# An antibody Fv against a Sphingomonadales helix-turn-helix protein

The surface covered by the antibody comprised an exposed helix, the turn after it and the neighbouring strands. It offered a small nonpolar patch flanked by basic side chains, and a strand edge open to backbone hydrogen bonds. This surface belonged to a helix-turn-helix domain-containing protein from Sphingomonadales.

Target sequence: MPSPNRTEHLRGQDRRPTVEPITMRVPDACRYLGIGRSTLYVLIAKGEVEIIKLGSSTLVLTASLRRLVDGRREPRGGLVEGDD

Starting Fv: VH: QVQLVQSGAEVKKPGASVKVSCKASGYTFTDYFIHWVRQAPGQGLEWMGTIYPKEGVTNYAQKFQGRVSMTRDTSTSTVYMELSSLRYEDTAVYYCARQKLYSLSPGLYTYTNTFDYWGQGTLVTVSS VL: QSVLTQPASVSGSPGQSITISCTGTSSDVGDFSRVSWYQQHPGKAPKLMIYEVSKRPSGVSSRFSGSKSGNTASLTISGLQAEDEADYYCFSSGKYHPFVFGGGTKLTVL

Modelled complex:
């Protein structure tokens, strides 16, 4: 529960850098993209999501998730105006 | 030497189910998606779905959702495809195929949209 | 039917070159950066001929080449031989279609 003094700090600048993990496990990748496990494995199969095999563990490369999102941003105006 | 060996031909009546097996050898079975592709007589290739044997995760073409089930047995390196409520138009040769795995660098892998090894095919005939 | 369109048939004479096209849309399929091509003789399983647009697996003749332009991928066979007579399929994926074969093209060598 944050303190009532939520504005405690301003001028101090960012207190610490946020470090995004280089890799993440499958459940975290699903949360990161907001998709189900089956969909993530299809993306892996299509080569759009890259993995690291470390022993028996499968880790998802975070950069590939970011590239996927950036590459799928397309204008909505491909349809006639007025579509819901 | 990579090999995918499928079970033998089947003759089924409409409404029945068929279960085709695909036994893999010569590679690390759990590392590769296995896909099922069918071909009706005189027709083209039709993708049915895939399974990732390590996790048992499946994805099916919408046309087959609700009628197809893909499973695996890691102890025997075998995948299975079961198609239920068979119709005459399900008469086809059914293939399993391994998806190519590509190492980008040590420990980093991606899959290509490519089937590098195929089973010999299993003819399923649906007739009265 | 398939969202990847191929001509139903093409033909050529021995020694000639032919091209088989595979056309999709950029909104679903048609990037083709990872298109692959399969050859199938009657009664046989498909065989991988080209992957990732233009790469040949070991053992595939350099007479087979692949390219893409816009929303069309192409398989070109030079120096046609009788054994090239087969069905040919393109294969790709799209945003909303995870794995799709083209309808197939029958190549006849006259």
């Amino acid at each position: 529960m944050p303190s009532p003094n939520r504005t405690e700090h301003l001028r101090g600048q960012d207190r610490r850098p946020t470090v995004e993990p280089i890799t993440m496990r499958v459940p975290d990748a699903c949360r990161y993209l907001g998709i189900g496990r089956s969909t993530l494995y299809v993306l892996i199969a299509k080569g759009e999501v890259e993995i690291i095999k470390l022993g028996s563990s499968t880790l998802v490369l975070t950069a590939s998730l970011r590239r996927l999102v950036d590459g799928r941003r397309e204008p909505r105006g491909g349809l006639v105006e007025g579509d819901d | 030497q990579v090999q995918l060996v499928q079970s033998g031909a089947e003759v089924k009546k409409p409404g029945a189910s068929v279960k085709v097996s695909c036994k893999a050898s010569g590679y690390t079975f759990t590392d590769y998606f296995i896909h099922w592709v069918r071909q009706a007589p005189g027709q083209g290739l039709e993708w049915m779905g895939t399974i990732y044997p390590k996790e048992g995760v499946t994805n099916y073409a919408q046309k087959f959702q609700g009628r197809v089930s893909m499973t695996r047995d890691t102890s025997t390196s075998t995948v299975y495809m079961e198609l239920s409520s068979l119709r005459y138009e399900d008469t086809a040769v059914y293939y399993c195929a391994r998806q190519k795995l590509y190492s980008l660098s040590p420990g980093l892998y991606t899959y290509t949209n490519t089937f590098d090894y195929w089973g010999q095919g299993t003819l399923v005939t649906v007739s009265s | 039917q398939s969202v990847l369109t191929q001509p139903a048939s093409v033909s050529g004479s021995p020694g000639q070159s032919i091209t088989i096209s595979c056309t999709g849309t950029s909104s679903d399929v048609g990037d083709f950066s990872r298109v692959s091509w399969y050859q199938q003789h009657p009664g046989k399983a498909p065989k991988l001929m080209i992957y990732e647009v233009s790469k040949r697996p070991s053992g595939v003749s350099s007479r087979f080449s692949g390219s893409k332009s816009g929303n069309t991928a192409s398989l070109t066979i030079s120096g046609l031989q009788a054994e090239d007579e087969a069905d040919y399929y393109c294969f790709s994926s799209g945003k909303y279609h995870p794995f799709v074969f083209g309808g197939g093209t029958k190549l006849t060598v006259l």

All structures and binding outcomes described here were predicted by computation, and none was measured in a laboratory. Antibody residues carry the label VH or VL and are numbered sequentially along each chain; all others belong to the target. Each candidate was made from, and compared with, the working design, the best one up to that point.

1. The first candidate carried VH Y111V/N113Q. VH Tyr111 had rested against target Ile44 and Ala45, while VH Asn113 only grazed Ala45 and Lys46. Computed binding was essentially unchanged, and the starting design was retained. Valine kept both nonpolar contacts, and glutamine lay against Lys46 and hydrogen-bonded to its backbone, but the salt bridge from VL Lys95 to target Glu74 disappeared. Gains and losses may have cancelled.

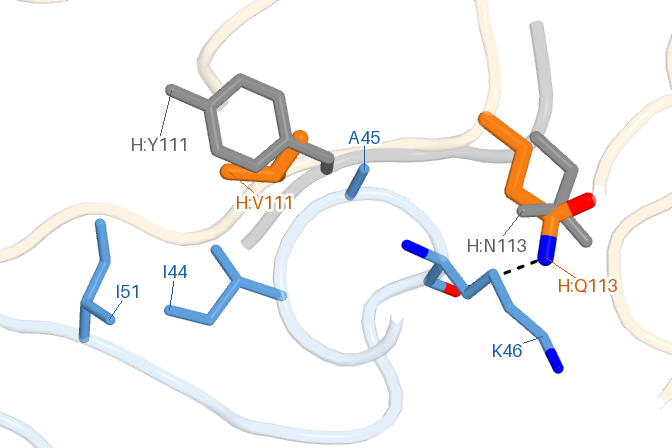
VH Y111V/N113Q is shown with target Ile44, Ala45, Lys46 and Ile51, with old side chains gray, new ones orange and target residues blue. Throughout, dashed lines are the polar contacts of just the one model drawn; only those that persist from model to model count as bonds in the text.

2. VL G30R replaced a CDR-L1 glycine that had no lasting contact with the target. The calculation showed no preference, and the mutation was set aside. Arginine found no steady partner either, which probably explained the indifference.

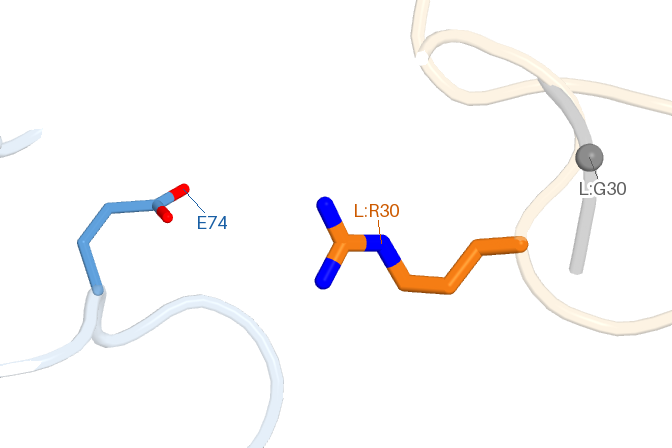
VL G30R is shown with target Glu74.

3. VH Y52M/E55S altered two CDR-H2 residues lying against target Tyr41. The VH tyrosine had also hydrogen-bonded to Lys53, and the glutamate had formed a salt bridge with Arg37. Computed binding stayed about level, and the pair was not kept. Both replacements still touched Tyr41, but those polar links were lost, along with contacts from VL Ser93 and VL Lys95. Such links may have been worth little here, since water competes for exposed polar groups.

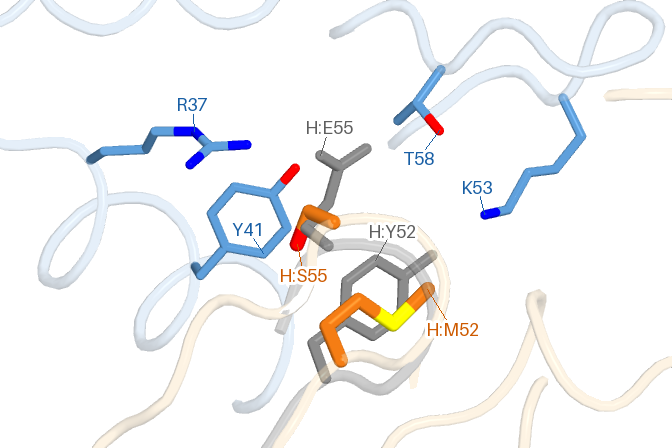
VH Y52M/E55S is shown with target Arg37, Tyr41, Lys53 and Thr58.

4. VH Y111L/VL R34E changed the tyrosine on target Ile44 and Ala45, together with an arginine that hydrogen-bonded to the backbone of Lys46 and Gly47. The calculation disfavored the candidate, which was dropped. No reliable pose emerged, so its contacts were unknown. Glutamate cannot donate hydrogen bonds as arginine does, and leucine may have fitted the patch poorly, but the two effects could not be separated.

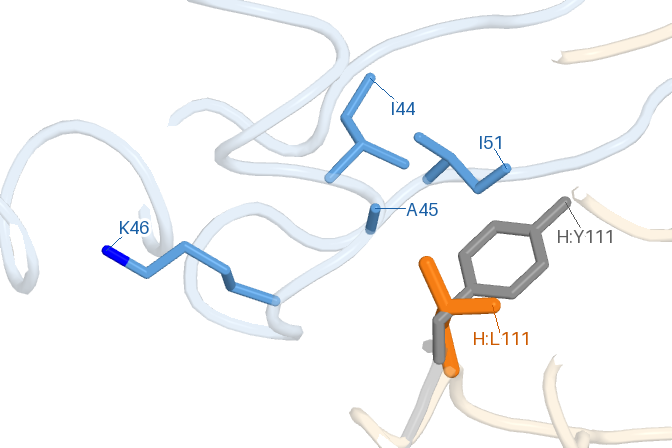
VH Y111L is laid onto the earlier design's pose beside target Ile44, Ala45, Lys46 and Ile51.

5. VH D31E lengthened a CDR-H1 acid that formed a salt bridge with target Lys53. Computed binding hardly moved, and aspartate stayed. Glutamate preserved the bridge, suggesting that either length could deliver the charge. Elsewhere, VL Lys95 again parted from target Glu74.

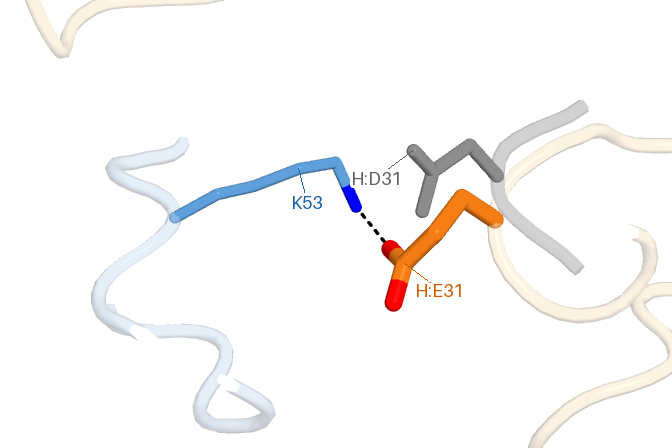
VH D31E is shown with target Lys53.

6. VH T58H replaced a CDR-H2 threonine whose backbone hydrogen-bonded to target Ser38. The result was neutral in the calculation, leaving the working design as it was. Histidine only brushed Ser38, and the contacts of VL Ser93 and VL Lys95 lapsed, so none of these interactions appeared decisive.

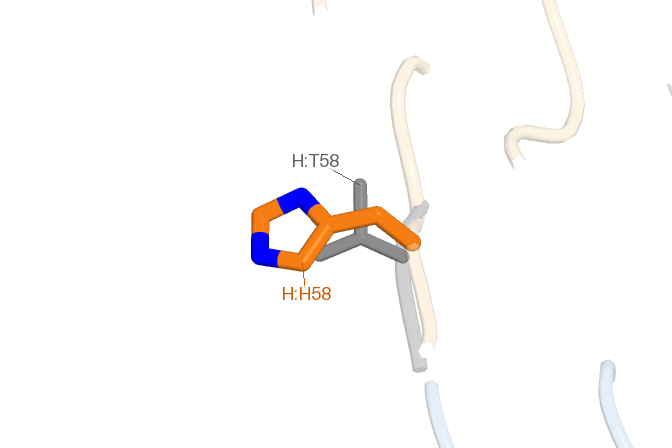
VH T58H is shown with no target residue near enough to be drawn.

7. VH E55W/Y111L removed the glutamate touching target Arg37 and Tyr41 and the tyrosine covering Ile44 and Ala45. Computed binding went down, and both mutations were discarded. The complex could not be modelled with confidence. Leucine had now appeared in two disfavored candidates, which cast suspicion on it, although the bulky tryptophan could also have disturbed the fit.

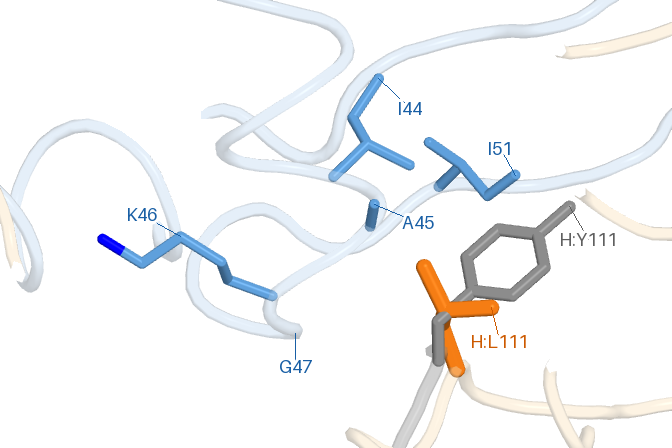
VH Y111L is overlaid on the earlier design's pose with target Ile44, Ala45, Lys46, Gly47 and Ile51.

8. VH N113M exchanged the CDR-H3 asparagine that scarcely reached target Ala45 and Lys46. The calculation favored it, and it entered the working design. Methionine settled against Lys46, plausibly because its flexible, nonpolar chain suited the hydrocarbon stem of lysine. VL Pro98 also met target Val42, while VL Ser93 left Lys46 and VL Lys95 lost its salt bridge.

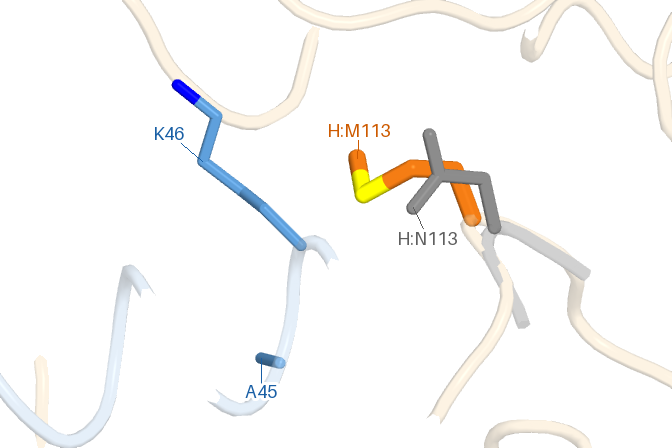
VH N113M is shown with target Ala45 and Lys46.

9. VH L108H/VL G30R replaced a CDR-H3 leucine lying on target Ile52 and Leu61, along with the unengaged VL glycine. Computed binding went up, and both mutations were carried forward. Histidine kept the Ile52 contact and hydrogen-bonded to Glu50, which VH Leu104 no longer touched. CDR-H2 gained hydrogen bonds to target Ser56 and Thr58. The arginine still lacked a steady partner and had been neutral alone, so histidine, combining packing with a polar bond, was the likelier cause.

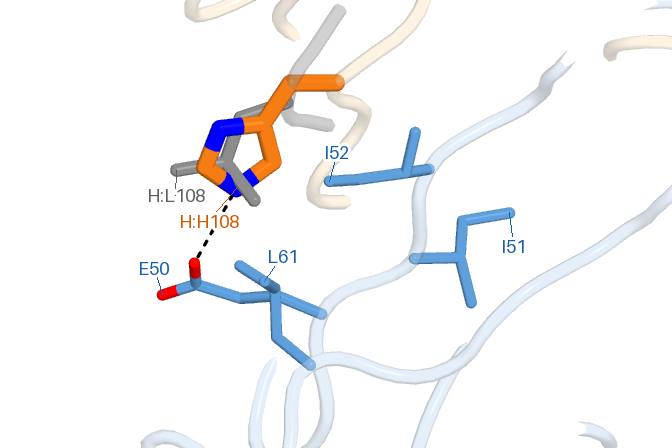
VH L108H is shown with target Glu50, Ile51, Ile52 and Leu61.

10. VH E55D/T110I shortened the glutamate that contacted target Arg37, Tyr41 and Thr58, and replaced a threonine that skimmed Gly47 and Glu50. This candidate was favored by the calculation and became the working design. Aspartate gave up the Arg37 salt bridge and the Thr58 bond, but stayed against Tyr41, hydrogen-bonded to it, and reached Arg37 through its own backbone. Isoleucine leaned on Glu50 and Arg76, and VH Lys54 was no longer close to the like charge of target Lys53. Fuller packing and reduced repulsion could both have helped; neither mutation was tested alone.

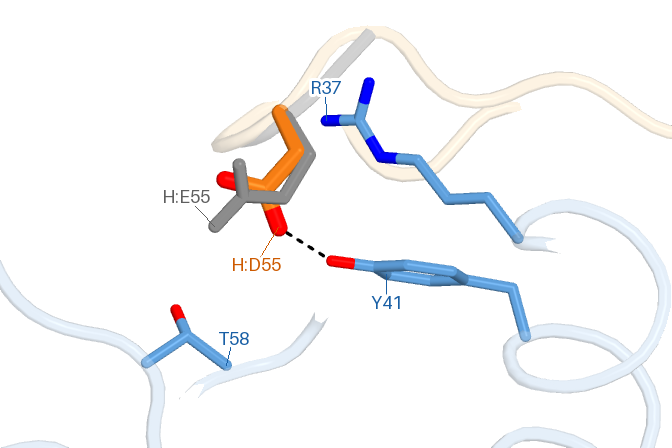
VH E55D is shown with target Arg37, Tyr41 and Thr58, with the old binder laid onto the new pose.

11. In VH Y111A/T112I, the outgoing tyrosine had covered target Ile44, Ala45 and Ile51 and made a backbone hydrogen bond to Arg76; the threonine had lightly touched Ala45 and Arg76. Computed binding went down sharply, and the pair was rejected. Alanine retained only Ala45, which isoleucine merely grazed. New contacts from VH Asp31 to Lys53 and VH Asp55 to Arg37 did not compensate. Uncovering the nonpolar patch was the likely cost, though isoleucine may have shared responsibility.

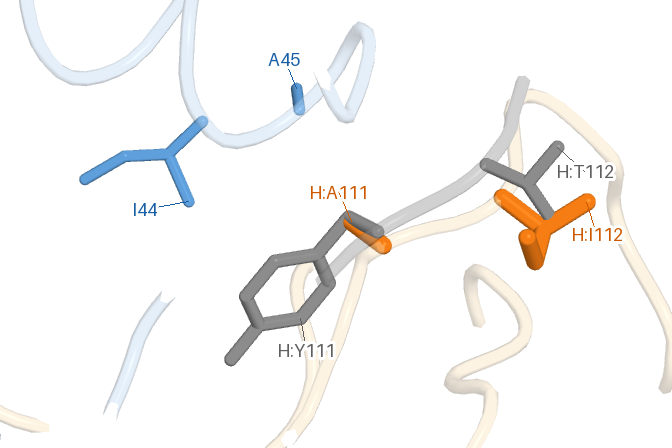
VH Y111A/T112I is shown with target Ile44 and Ala45, with the old binder superimposed on the new pose.

12. VH K54E reversed the charge of a CDR-H2 lysine that touched target Ser56 and hydrogen-bonded to its backbone. Computed binding rose, and the mutation was adopted. Glutamate remained against Ser56 and hydrogen-bonded to target Thr58. VH Tyr52 gained packing against that threonine, as did VH Asp31 against Lys53. An acid probably suited the basic surroundings better, although it formed no salt bridge and the close approach of the two lysines had already been relieved.

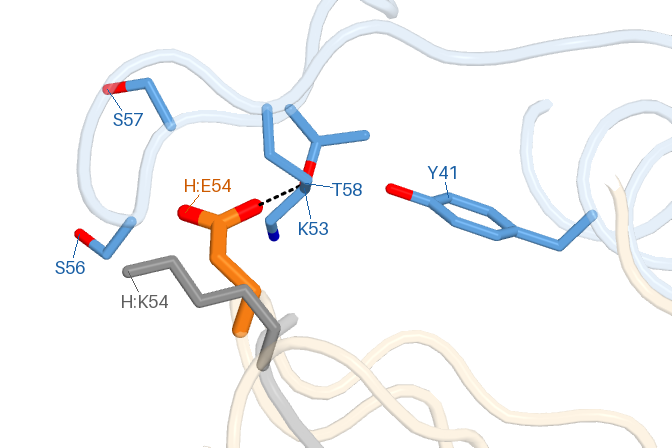
VH K54E is shown with target Tyr41, Lys53, Ser56, Ser57 and Thr58.

13. VH Y117N replaced a tyrosine at the base of CDR-H3 that had no persistent target contact. The calculation registered no appreciable change, and tyrosine was kept. Asparagine was equally unengaged, as expected of a position outside the interface.

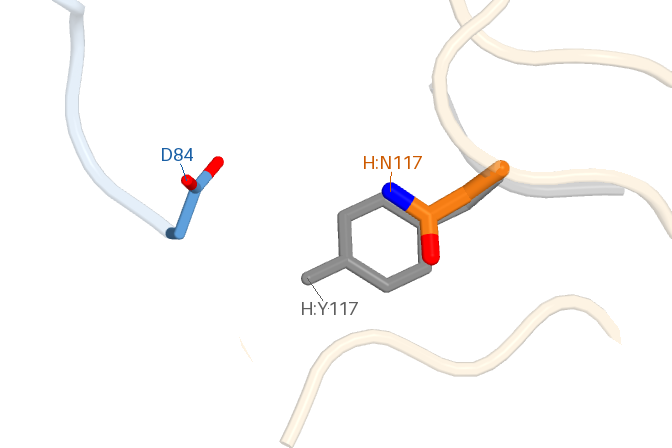
VH Y117N is shown with target Asp84.

14. VH Y111Q changed only the tyrosine spanning target Ile44, Ala45 and Ile51. It was disfavored by the calculation and left behind. Glutamine reached the two helix residues but missed Ile51. VH Thr30 and VH Asp31 lost their polar links to Lys53, and VH Tyr52 left target Thr58, although VH Asp55 gained a salt bridge with Arg37. A flexible amide seemed a poor substitute for a broad ring on this nonpolar surface.

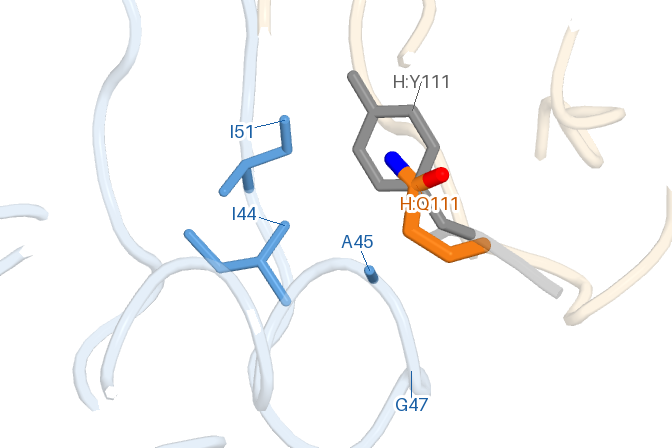
VH Y111Q is shown with target Ile44, Ala45, Gly47 and Ile51, with the old binder laid onto the new pose.

15. VH Y52A/Y109K removed two aromatic rings. VH Tyr52 had touched target Tyr41 and Thr58 and hydrogen-bonded to Lys53; VH Tyr109 had lain along Ile51 and Lys53, pairing its backbone with that of Ile51. Computed binding went down, so the working design stood. In a shifted pose, alanine kept only Tyr41, while lysine preserved its predecessor's contacts. Target Lys53 gained a salt bridge with VH Glu54 but lost packing from VH Asp31. Lost bulk at VH 52, where methionine had been tolerated, or a new positive charge beside Lys53 could have been responsible.

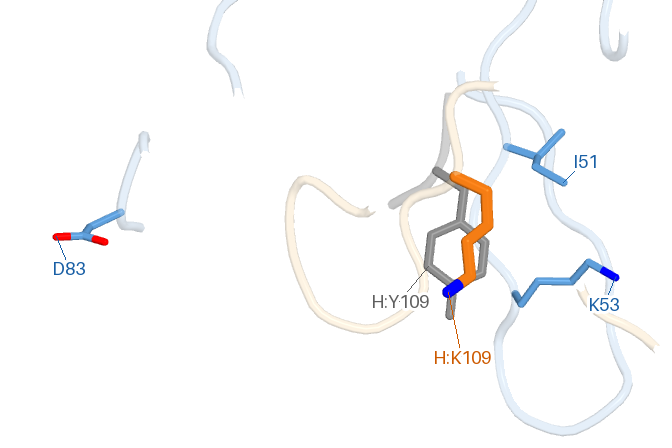
VH Y109K is shown with target Ile51, Lys53 and Asp83.

The best design overall was candidate 12, carrying VH K54E/E55D/L108H/T110I/N113M and VL G30R. The calculation favored it over the start by a large margin and modelled its interface with confidence.

Final Fv: VH: QVQLVQSGAEVKKPGASVKVSCKASGYTFTDYFIHWVRQAPGQGLEWMGTIYPEDGVTNYAQKFQGRVSMTRDTSTSTVYMELSSLRYEDTAVYYCARQKLYSLSPGHYIYTMTFDYWGQGTLVTVSS VL: QSVLTQPASVSGSPGQSITISCTGTSSDVRDFSRVSWYQQHPGKAPKLMIYEVSKRPSGVSSRFSGSKSGNTASLTISGLQAEDEADYYCFSSGKYHPFVFGGGTKLTVL

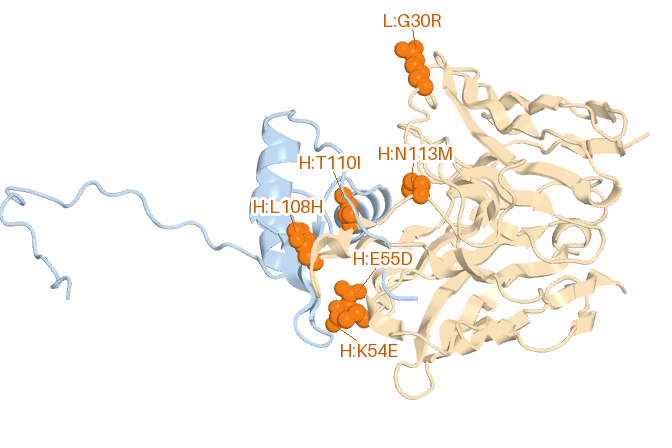
The final complex is shown with the target pale blue, the binder pale orange and side chains that differ from the start as orange spheres.

Taken together, the predictions favored a binder that covered target Ile44, Ala45 and Ile51 with tyrosine at VH 111. Valine was tolerated there in one pairing, whereas glutamine alone, and leucine or alanine in pairs, were disfavored. Single mutations supported methionine at VH 113 against Lys46 and glutamate at VH 54 beside target Ser56 and Thr58. Paired mutations gave less direct support to histidine at VH 108 and isoleucine at VH 110 near Glu50, and to aspartate at VH 55 against Tyr41.

The favored model also kept aromatic VH Phe33 and VH Tyr52 on the helix, an acid at VH 31 facing Lys53, and backbone pairing from VH Gly107 and VH Tyr109 to the strand edge. VH residues 100 to 104 met the target's tail from Leu79 to Gly82, though no mutation tested them. The predictions argued against stripping the rings from VH 52 and 109 together, and gave no reason to guard the salt bridges to Arg37 and Glu74 at the expense of close packing.